Designing a nanobody against the enamine deaminase RidA

The starting design is a nanobody that sets all three CDR loops against a largely helical face of RidA, an enamine deaminase from the Bacteroidota/Chlorobiota group. All structures and binding effects here are computed predictions, and none is measured.

Target: MRIIQTENMLAPNGHYSQCIEHNGILYLSGQLPIDPQTKTIPRTISEQTILVLKNIASILHEAGSDKNNVLQGRIYIPSIKLWDEVNTVYSKFFGTHQPVRCIIPTNELHYGALIEIEVTAILKP

Starting binder: QLQLVESGGGLVQAGGSMRLSCAASRNIDAYEVGWHRQAPGKQRELVAKIDWFEPDYADSVKGRFTISRDNTKNTVYLQMNSLKVEDTAVYYCAARLFGGRPLYWGQGTQVTVSS

This is the structural model for those sequences.
């Protein structure tokens, strides 16, 4: 088991790891739409989704993976009404790669975020 | 270390077209890649940038320049149309990992637009 913390992303602020690798599988903590430089959250759901996915891509890259090696995505949104806008960004990000996926309507997310995404991936072969 | 190599520069007549290429030494999926330029006596300025979403352009080049990427070749292109003498500059490719530093730079390629 290997604990992975990238320099360019926010360090965990709580009892969790940013990423754990075990047997070639990467387990990423859910990512919130927080800009790691400014520590702010964009206003719109589309901007928030873009930022979450960029944060995920950065963690995957530093861990020795990429978006094409994502196995599963779990998408947490406080209202299912947000799904169409989220899906537009999500599908553009992954392109022809289609990870298994679950959409989970929730109550309020931390910091008033409109989206959180958790992924599981594999190391690049 | 990410290495960036620009190519495609040279001399072109005003009104002409030119395509610049920026080849990366490794996968650039998690990078924002951009083109900057520095004309003689001026500060380096952003021309265009791209990740997986909408490209972004400086006002001075909108409608004339198009940035694109081919992640299978780890390459970013700048298509420059309707070139003006004012577009004469050294053009630099730059890349930054999402959410962070460092910013990586290529060596630059000269573009000269003659009247």
């Amino acid at each position: 088991m290997r604990i992975i913390q990238t320099e360019n992303m926010l360090a965990p602020n709580g009892h969790y790891s940013q990423c754990i690798e075990h047997n070639g599988i990467l387990y990423l903590s859910g990512q919130l739409p927080i800009d790691p430089q400014t520590k702010t959250i964009p206003r719109t759901i589309s901007e928030q989704t873009i930022l979450v996915l960029k944060n995920i891509a950065s963690i995957l890259h530093e861990a020795g993976s990429d978006k094409n090696n994502v196995l599963q995505g779990r998408i947490y949104i406080p209202s299912i009404k947000l799904w169409d806008e989220v899906n537009t960004v999500y599908s553009k990000f992954f392109g022809t790669h289609q990870p298994v996926r679950c959409i989970i309507p929730t109550n309020e997310l931390h910091y008033g975020a409109l989206i959180e995404i958790e992924v599981t991936a594999i190391l690049k072969p | 270390q990410l290495q960036l190599v620009e190519s495609g520069g040279g001399l072109v007549q005003a009104g002409g077209s030119m395509r610049l290429s920026c080849a990366a030494s490794r996968n650039i999926d998690a990078y924002e890649v951009g083109w900057h330029r520095q004309a003689p006596g001026k500060q380096r300025e952003l021309v265009a940038k791209i990740d997986w979403f909408e490209p972004d352009y400086a006002d001075s080049v909108k409608g004339r320049f198009t940035i694109s990427r081919d992640n299978t070749k780890n390459t970013v292109y700048l298509q420059m149309n309707s070139l003006k003498v004012e577009d004469t500059a050294v053009y630099y490719c730059a890349a930054r990992l999402f959410g962070g530093r460092p910013l990586y730079w290529g060596q630059g390629t000269q573009v000269t637009v003659s009247s």

Numbering runs sequentially along each chain. In CDR1, binder Ala30 and Tyr31 meet target His61. In CDR2, Trp52 and Phe53 rest against target Phe93, while binder Asp51 and Glu54 form salt bridges with target Lys54 and Lys92. In CDR3, Leu97 and Phe98 lie along the target helix from Lys54 to Glu62.

What do Tyr31→Ile and Phe98→Trp do to the binder? The mutant is predicted to bind far more weakly than the start, and has no reliable pose. Isoleucine cannot make tyrosine's hydrogen bond to target His61, and tryptophan may crowd target Lys54 and Ala57.

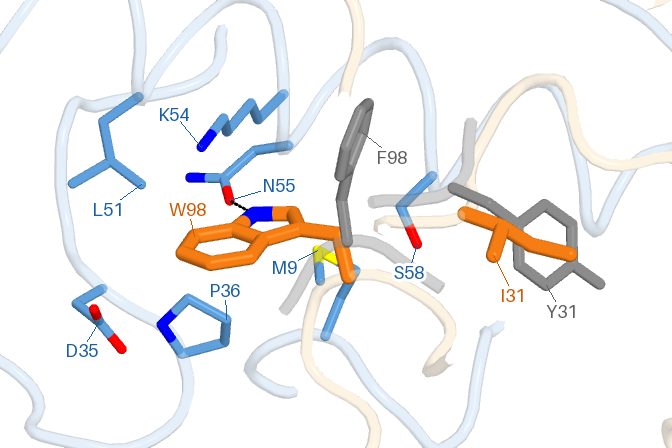
Phe98→Trp and Tyr31→Ile, with old side chains gray, new ones orange, and target residues, including Lys54 and Ser58, blue. These views use one predicted model apiece and draw its polar contacts as dashes; a bond that most other predictions lack is treated as absent in the text.

How about Phe53→Ile, Leu97→Gly and Gly99→Ser? They are expected to reduce affinity sharply. The new contacts are uncertain, but the mutant gives up the ring against target Ile50, Val89 and Phe93 and the leucine against His61 and Glu62, so lost packing is a plausible cause.

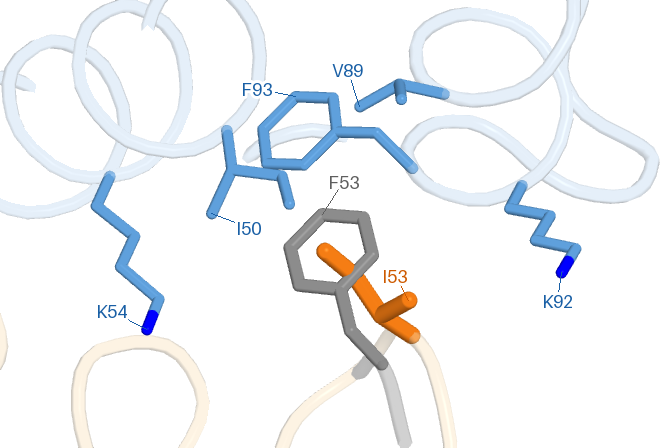
Phe53→Ile with target Ile50, Val89 and Phe93.

What follows from Asp29→Lys, Phe98→Leu and Gly99→Ala? This is a much poorer predicted binder, with no dependable placement. Lysine removes a negative charge near target Asp66, but any benefit may be outweighed by losing the ring that lies on target Lys54 and Ala57.

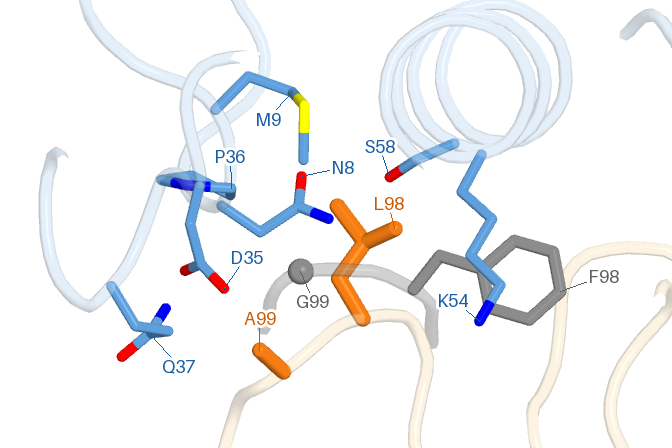
Phe98→Leu and Gly99→Ala overlaid on the earlier pose, with target Asn8, Gln37 and Lys54.

How do Asn27→Gln, Tyr31→Leu and Leu97→Met fare? Together they are predicted to be severely damaging. All three original residues touch target His61, Asn27 only faintly. The fit around that histidine may suffer, though the model is too uncertain to show how.

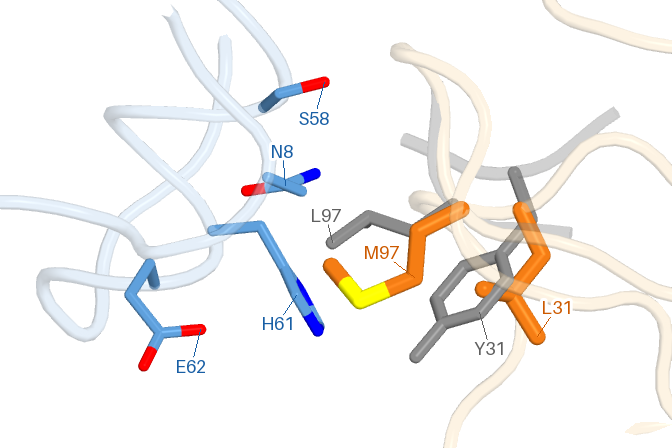
Leu97→Met and Tyr31→Leu with target His61 and Glu62.

And Asn27→Leu, Ala30→Ser and Phe53→Met? Much weaker binding is predicted, without a settled pose. Serine brings a polar group to where alanine nestles against target Ala57 and His61, and flexible methionine may cover the hydrophobic patch at target Val89 less well than a ring.

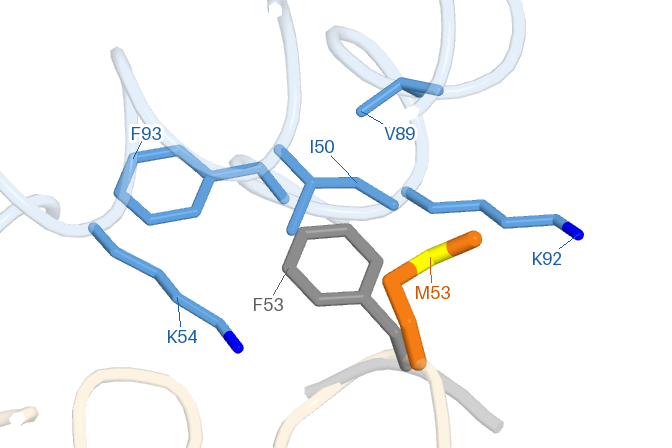
Phe53→Met with target Ile50, Val89 and Phe93.

What happens with Asp29→Glu, Trp52→Asp and Phe98→Gly? Affinity is expected to fall steeply. No trustworthy complex emerges, perhaps because aromatic packing is stripped from both target Phe93 and Ala57, while the negative charge near target Asp66 remains.

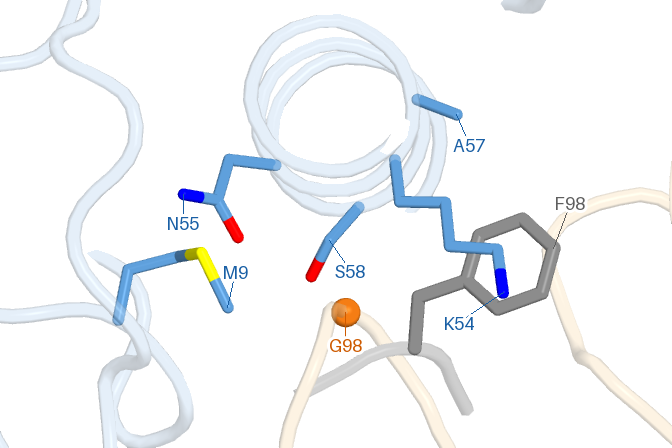
Phe98→Gly with target Lys54, Ala57 and Ser58.

Where do Tyr31→Thr, Phe98→Glu and Gly99→Phe lead? They give a far poorer predicted binder, whose position is unresolved. The rings on target His61 and Ala57 are gone, and the new phenylalanine may be too bulky where glycine skims target Pro36 and Gln37.

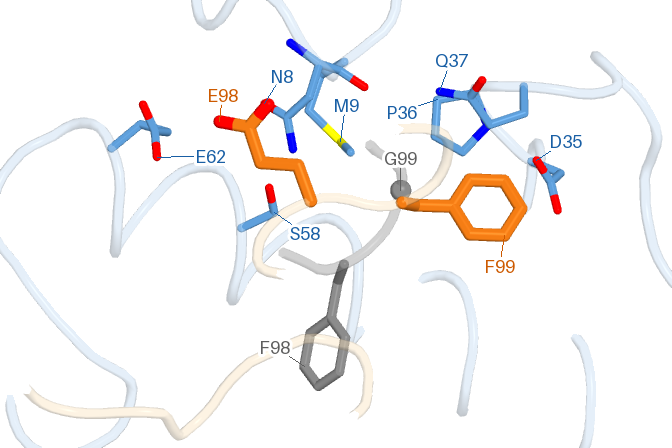
Phe98→Glu and Gly99→Phe overlaid on the earlier pose, with target Asn8, Pro36 and Gln37.

What about Trp52→Tyr and Arg101→Lys? This mutant is a better predicted binder and becomes the best design so far. Tyr52 keeps tryptophan's contacts with target Lys67 and Phe93 and adds Ala57, suggesting that the smaller ring fits more comfortably. Lys101 brushes target Gln37, whereas arginine has no consistent partner. Either substitution could contribute.

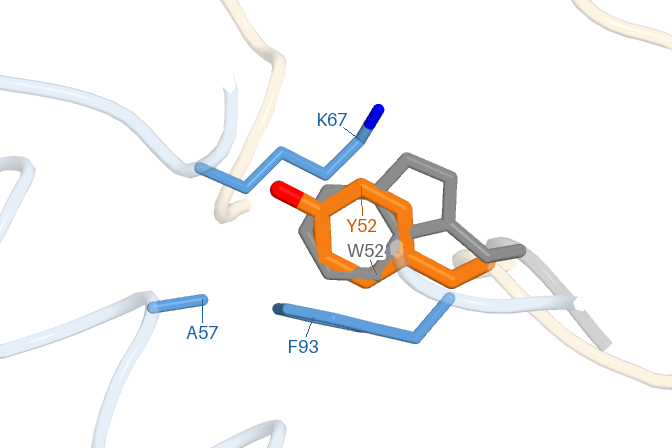
Trp52→Tyr with target Ala57, Lys67 and Phe93.

What comes of adding Asp29→Trp, Tyr52→Phe and Gly99→Ser? The mutant is predicted to bind far more weakly and is set aside. Trp29 spreads over target Ala57, His61, Asp66 and Lys67, where aspartate makes little contact, and Ser99 settles on target Pro36. However, binder position 52 leaves target Lys67, and binder Phe98 loses its backbone hydrogen bonds to target Asn8 and Ser58. These losses may outweigh the gains.

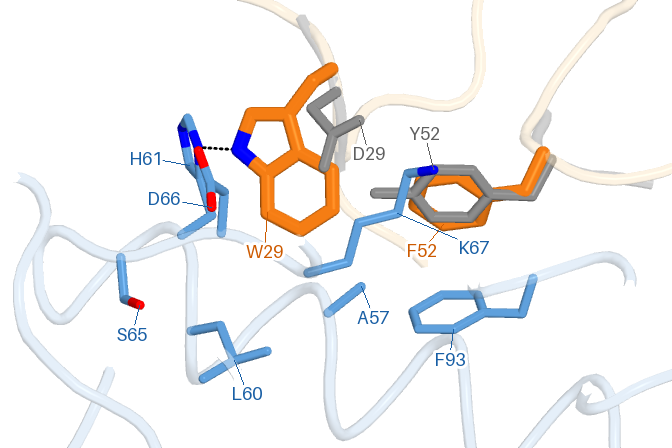
Asp29→Trp and Tyr52→Phe with target His61, Lys67 and Phe93.

How do Tyr52→Phe, Phe53→Leu and Pro102→Arg compare? They are expected to enhance affinity, and all three are carried forward. Phe52 shifts from tyrosine's place by target Ala57 and Lys67 onto Ile50, Lys54, Val89 and Phe93, the patch previously covered by binder Phe53. Leu53 retains only target Ile50 and plausibly makes room for its neighbour. Arg102, like proline, has no lasting contact. Binder Tyr31 regains its hydrogen bond to target His61, while the salt bridge to target Lys92 and the backbone bond to target Asn8 disappear.

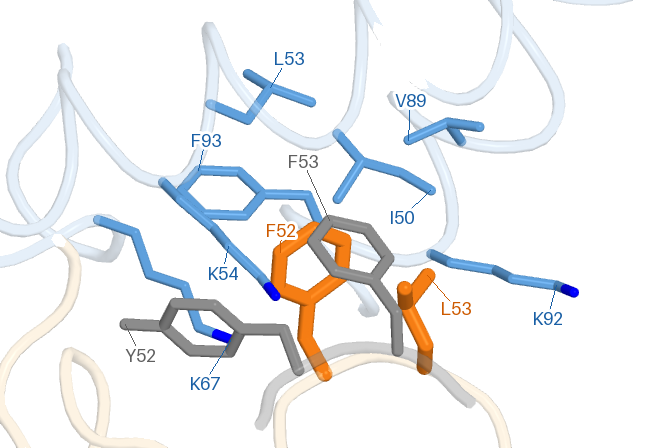
Tyr52→Phe and Phe53→Leu with target Ile50, Lys54, Val89 and Phe93.

What is the effect of Ile28→Thr, Asp29→Trp and Gly99→Ser? The combination is predicted to be advantageous and gives the best design so far. Where aspartate meets only target Lys67, Trp29 also covers Ala57, Leu60, His61, Asp66 and Phe93 and hydrogen-bonds to His61. Ser99 keeps glycine's backbone bond to target Gln37, adding contact with Pro36 and a hydrogen bond to Asn55. Binder position 28 stays off the interface. Binder Arg26 now reaches target His61, although Tyr31 loses its hydrogen bond there and Phe98 loses its bond to target Ser58. Trp29 and Ser99 also occur in an earlier, much poorer predicted binder, so their value may depend on the surrounding residues.

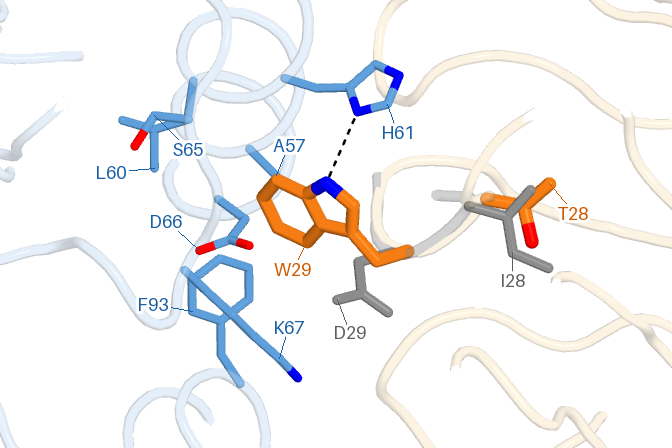
Asp29→Trp and Ile28→Thr with target Leu60, His61, Lys67 and Phe93.

How does this design respond to Asn27→Met, Phe52→Asp and Leu97→Tyr? Predicted affinity drops greatly, and the binder cannot be placed reliably. Aspartate probably suits the hydrophobic patch of target Ile50, Leu53, Val89 and Phe93 badly, and tyrosine may not fit leucine's space by target Ser58, His61 and Glu62.

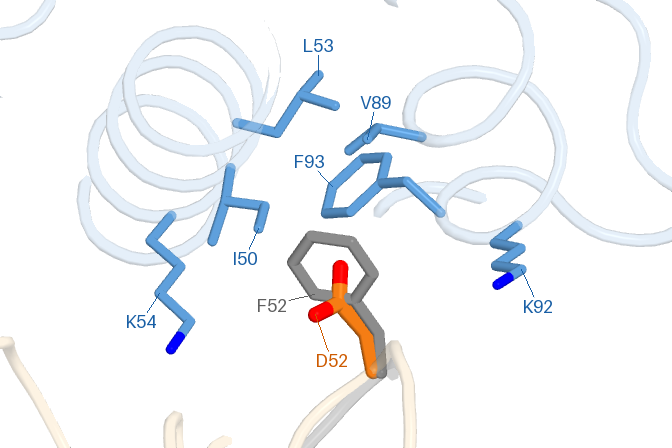
Phe52→Asp overlaid on the earlier pose, with target Ile50, Leu53, Val89 and Phe93.

And Trp29→Tyr, Ala30→Glu and Tyr31→Met? These are predicted to be highly damaging. All three positions border target His61. The new arrangement is unclear, but tyrosine offers less surface than tryptophan, and glutamate brings bulk and charge to alanine's snug site at target Ala57.

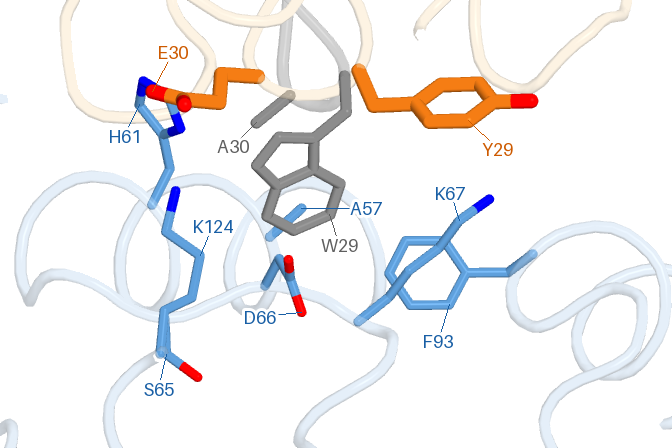
Trp29→Tyr and Ala30→Glu overlaid on the earlier pose, with target Ala57, His61 and Asp66.

What do Tyr31→Arg and Phe98→Trp bring? The result is a much poorer predicted binder with no convincing pose. Arginine replaces the ring against target His61 with a flexible, charged chain, and tryptophan may again be too large beside target Lys54 and Ala57.

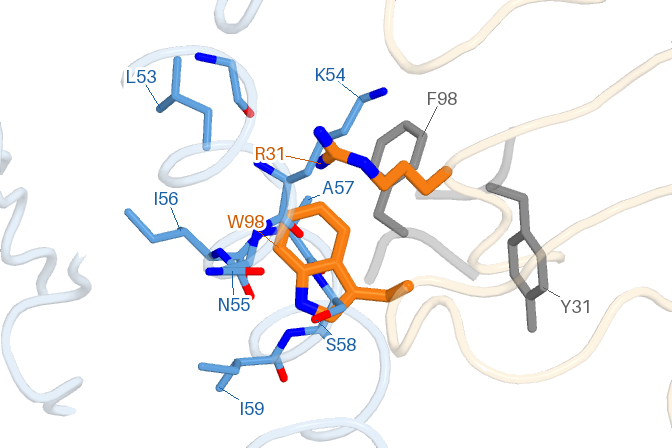
Phe98→Trp and Tyr31→Arg overlaid on the earlier pose, with target Lys54, Ala57 and Ser58.

What if Tyr31→His accompanies Phe98→Trp? Binding is again predicted to be far weaker, and the geometry is uncertain. Histidine still offers target His61 a ring, which casts suspicion on Trp98, although that substitution never appears without a change at position 31.

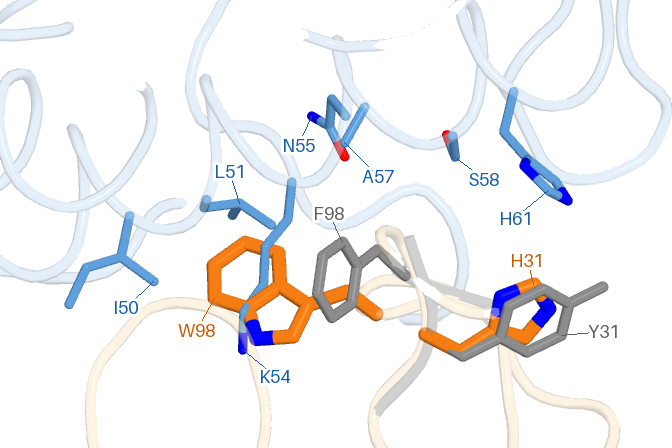
Phe98→Trp and Tyr31→His overlaid on the earlier pose, with target Lys54, Ala57 and His61.

How about Arg26→Leu, Ala30→Tyr and Lys101→Thr? They are expected to reduce affinity drastically, leaving no credible pose. Leucine cannot supply arginine's hydrogen bond to target His61, tyrosine probably overfills alanine's space, and threonine may fall short of target Gln37, which lysine reaches.

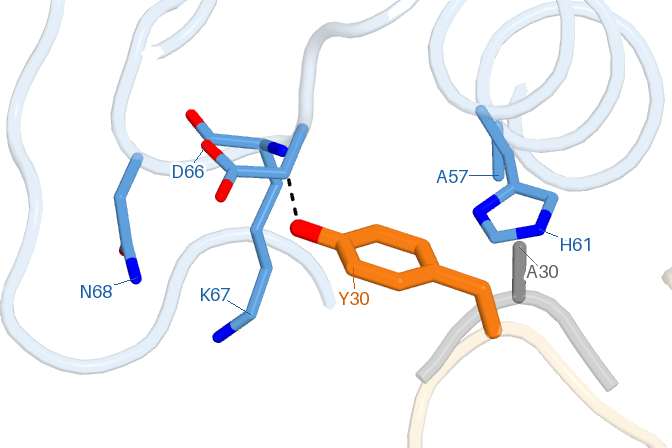
Ala30→Tyr with target Ala57, His61 and Lys67.

What results from Asp51→Gln, Leu97→His and Gly100→Tyr? The mutant is predicted to bind much more weakly, and its contacts cannot be trusted. Neutral glutamine forfeits the salt bridge to target Lys54, histidine alters the packing on target His61 and Glu62, and tyrosine adds bulk near target Asn8 and Gln37. Any of these could be responsible.

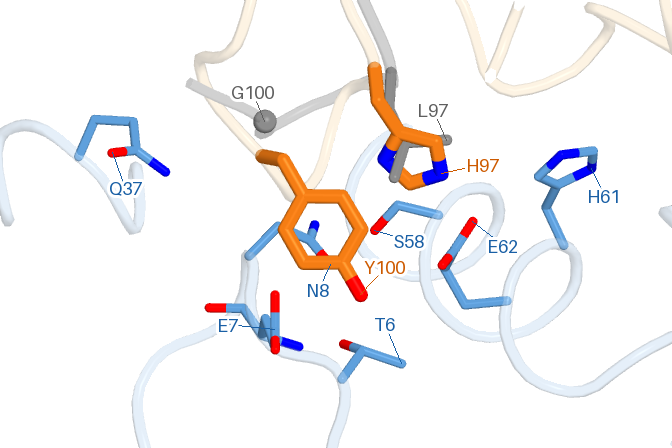
Leu97→His and Gly100→Tyr overlaid on the earlier pose, with target Asn8, Gln37, His61 and Glu62.

The best design overall carries Ile28→Thr, Asp29→Trp, Trp52→Phe, Phe53→Leu, Gly99→Ser, Arg101→Lys and Pro102→Arg. It is a far better predicted binder than the start, with a confidently modelled interface.

Final binder: QLQLVESGGGLVQAGGSMRLSCAASRNTWAYEVGWHRQAPGKQRELVAKIDFLEPDYADSVKGRFTISRDNTKNTVYLQMNSLKVEDTAVYYCAARLFSGKRLYWGQGTQVTVSS

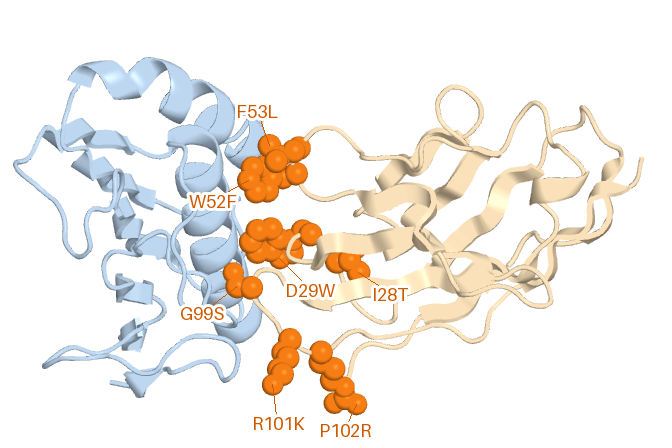
The final complex, with the target pale blue, the binder pale orange and side chains that differ from the start as orange spheres.

The predictions favor aromatic cover along the target helix from Ile50 to Glu62 and on neighbouring Val89 and Phe93. In CDR2, that means phenylalanine at 52 with the smaller leucine at 53, and Asp51 pairing with target Lys54. In CDR1, they favor Trp29 in combination with that CDR2, a small alanine at 30, and Arg26 and Tyr31 against target His61. In CDR3, they favor Leu97 and Phe98 on the helix, with Ser99 and Lys101 reaching target Gln37. They disfavor mutants with aspartate at 52, a polar or bulky residue at 30, or replacements for Tyr31, Leu97 or Phe98. Because every mutant combines substitutions, these preferences for single positions remain inferences.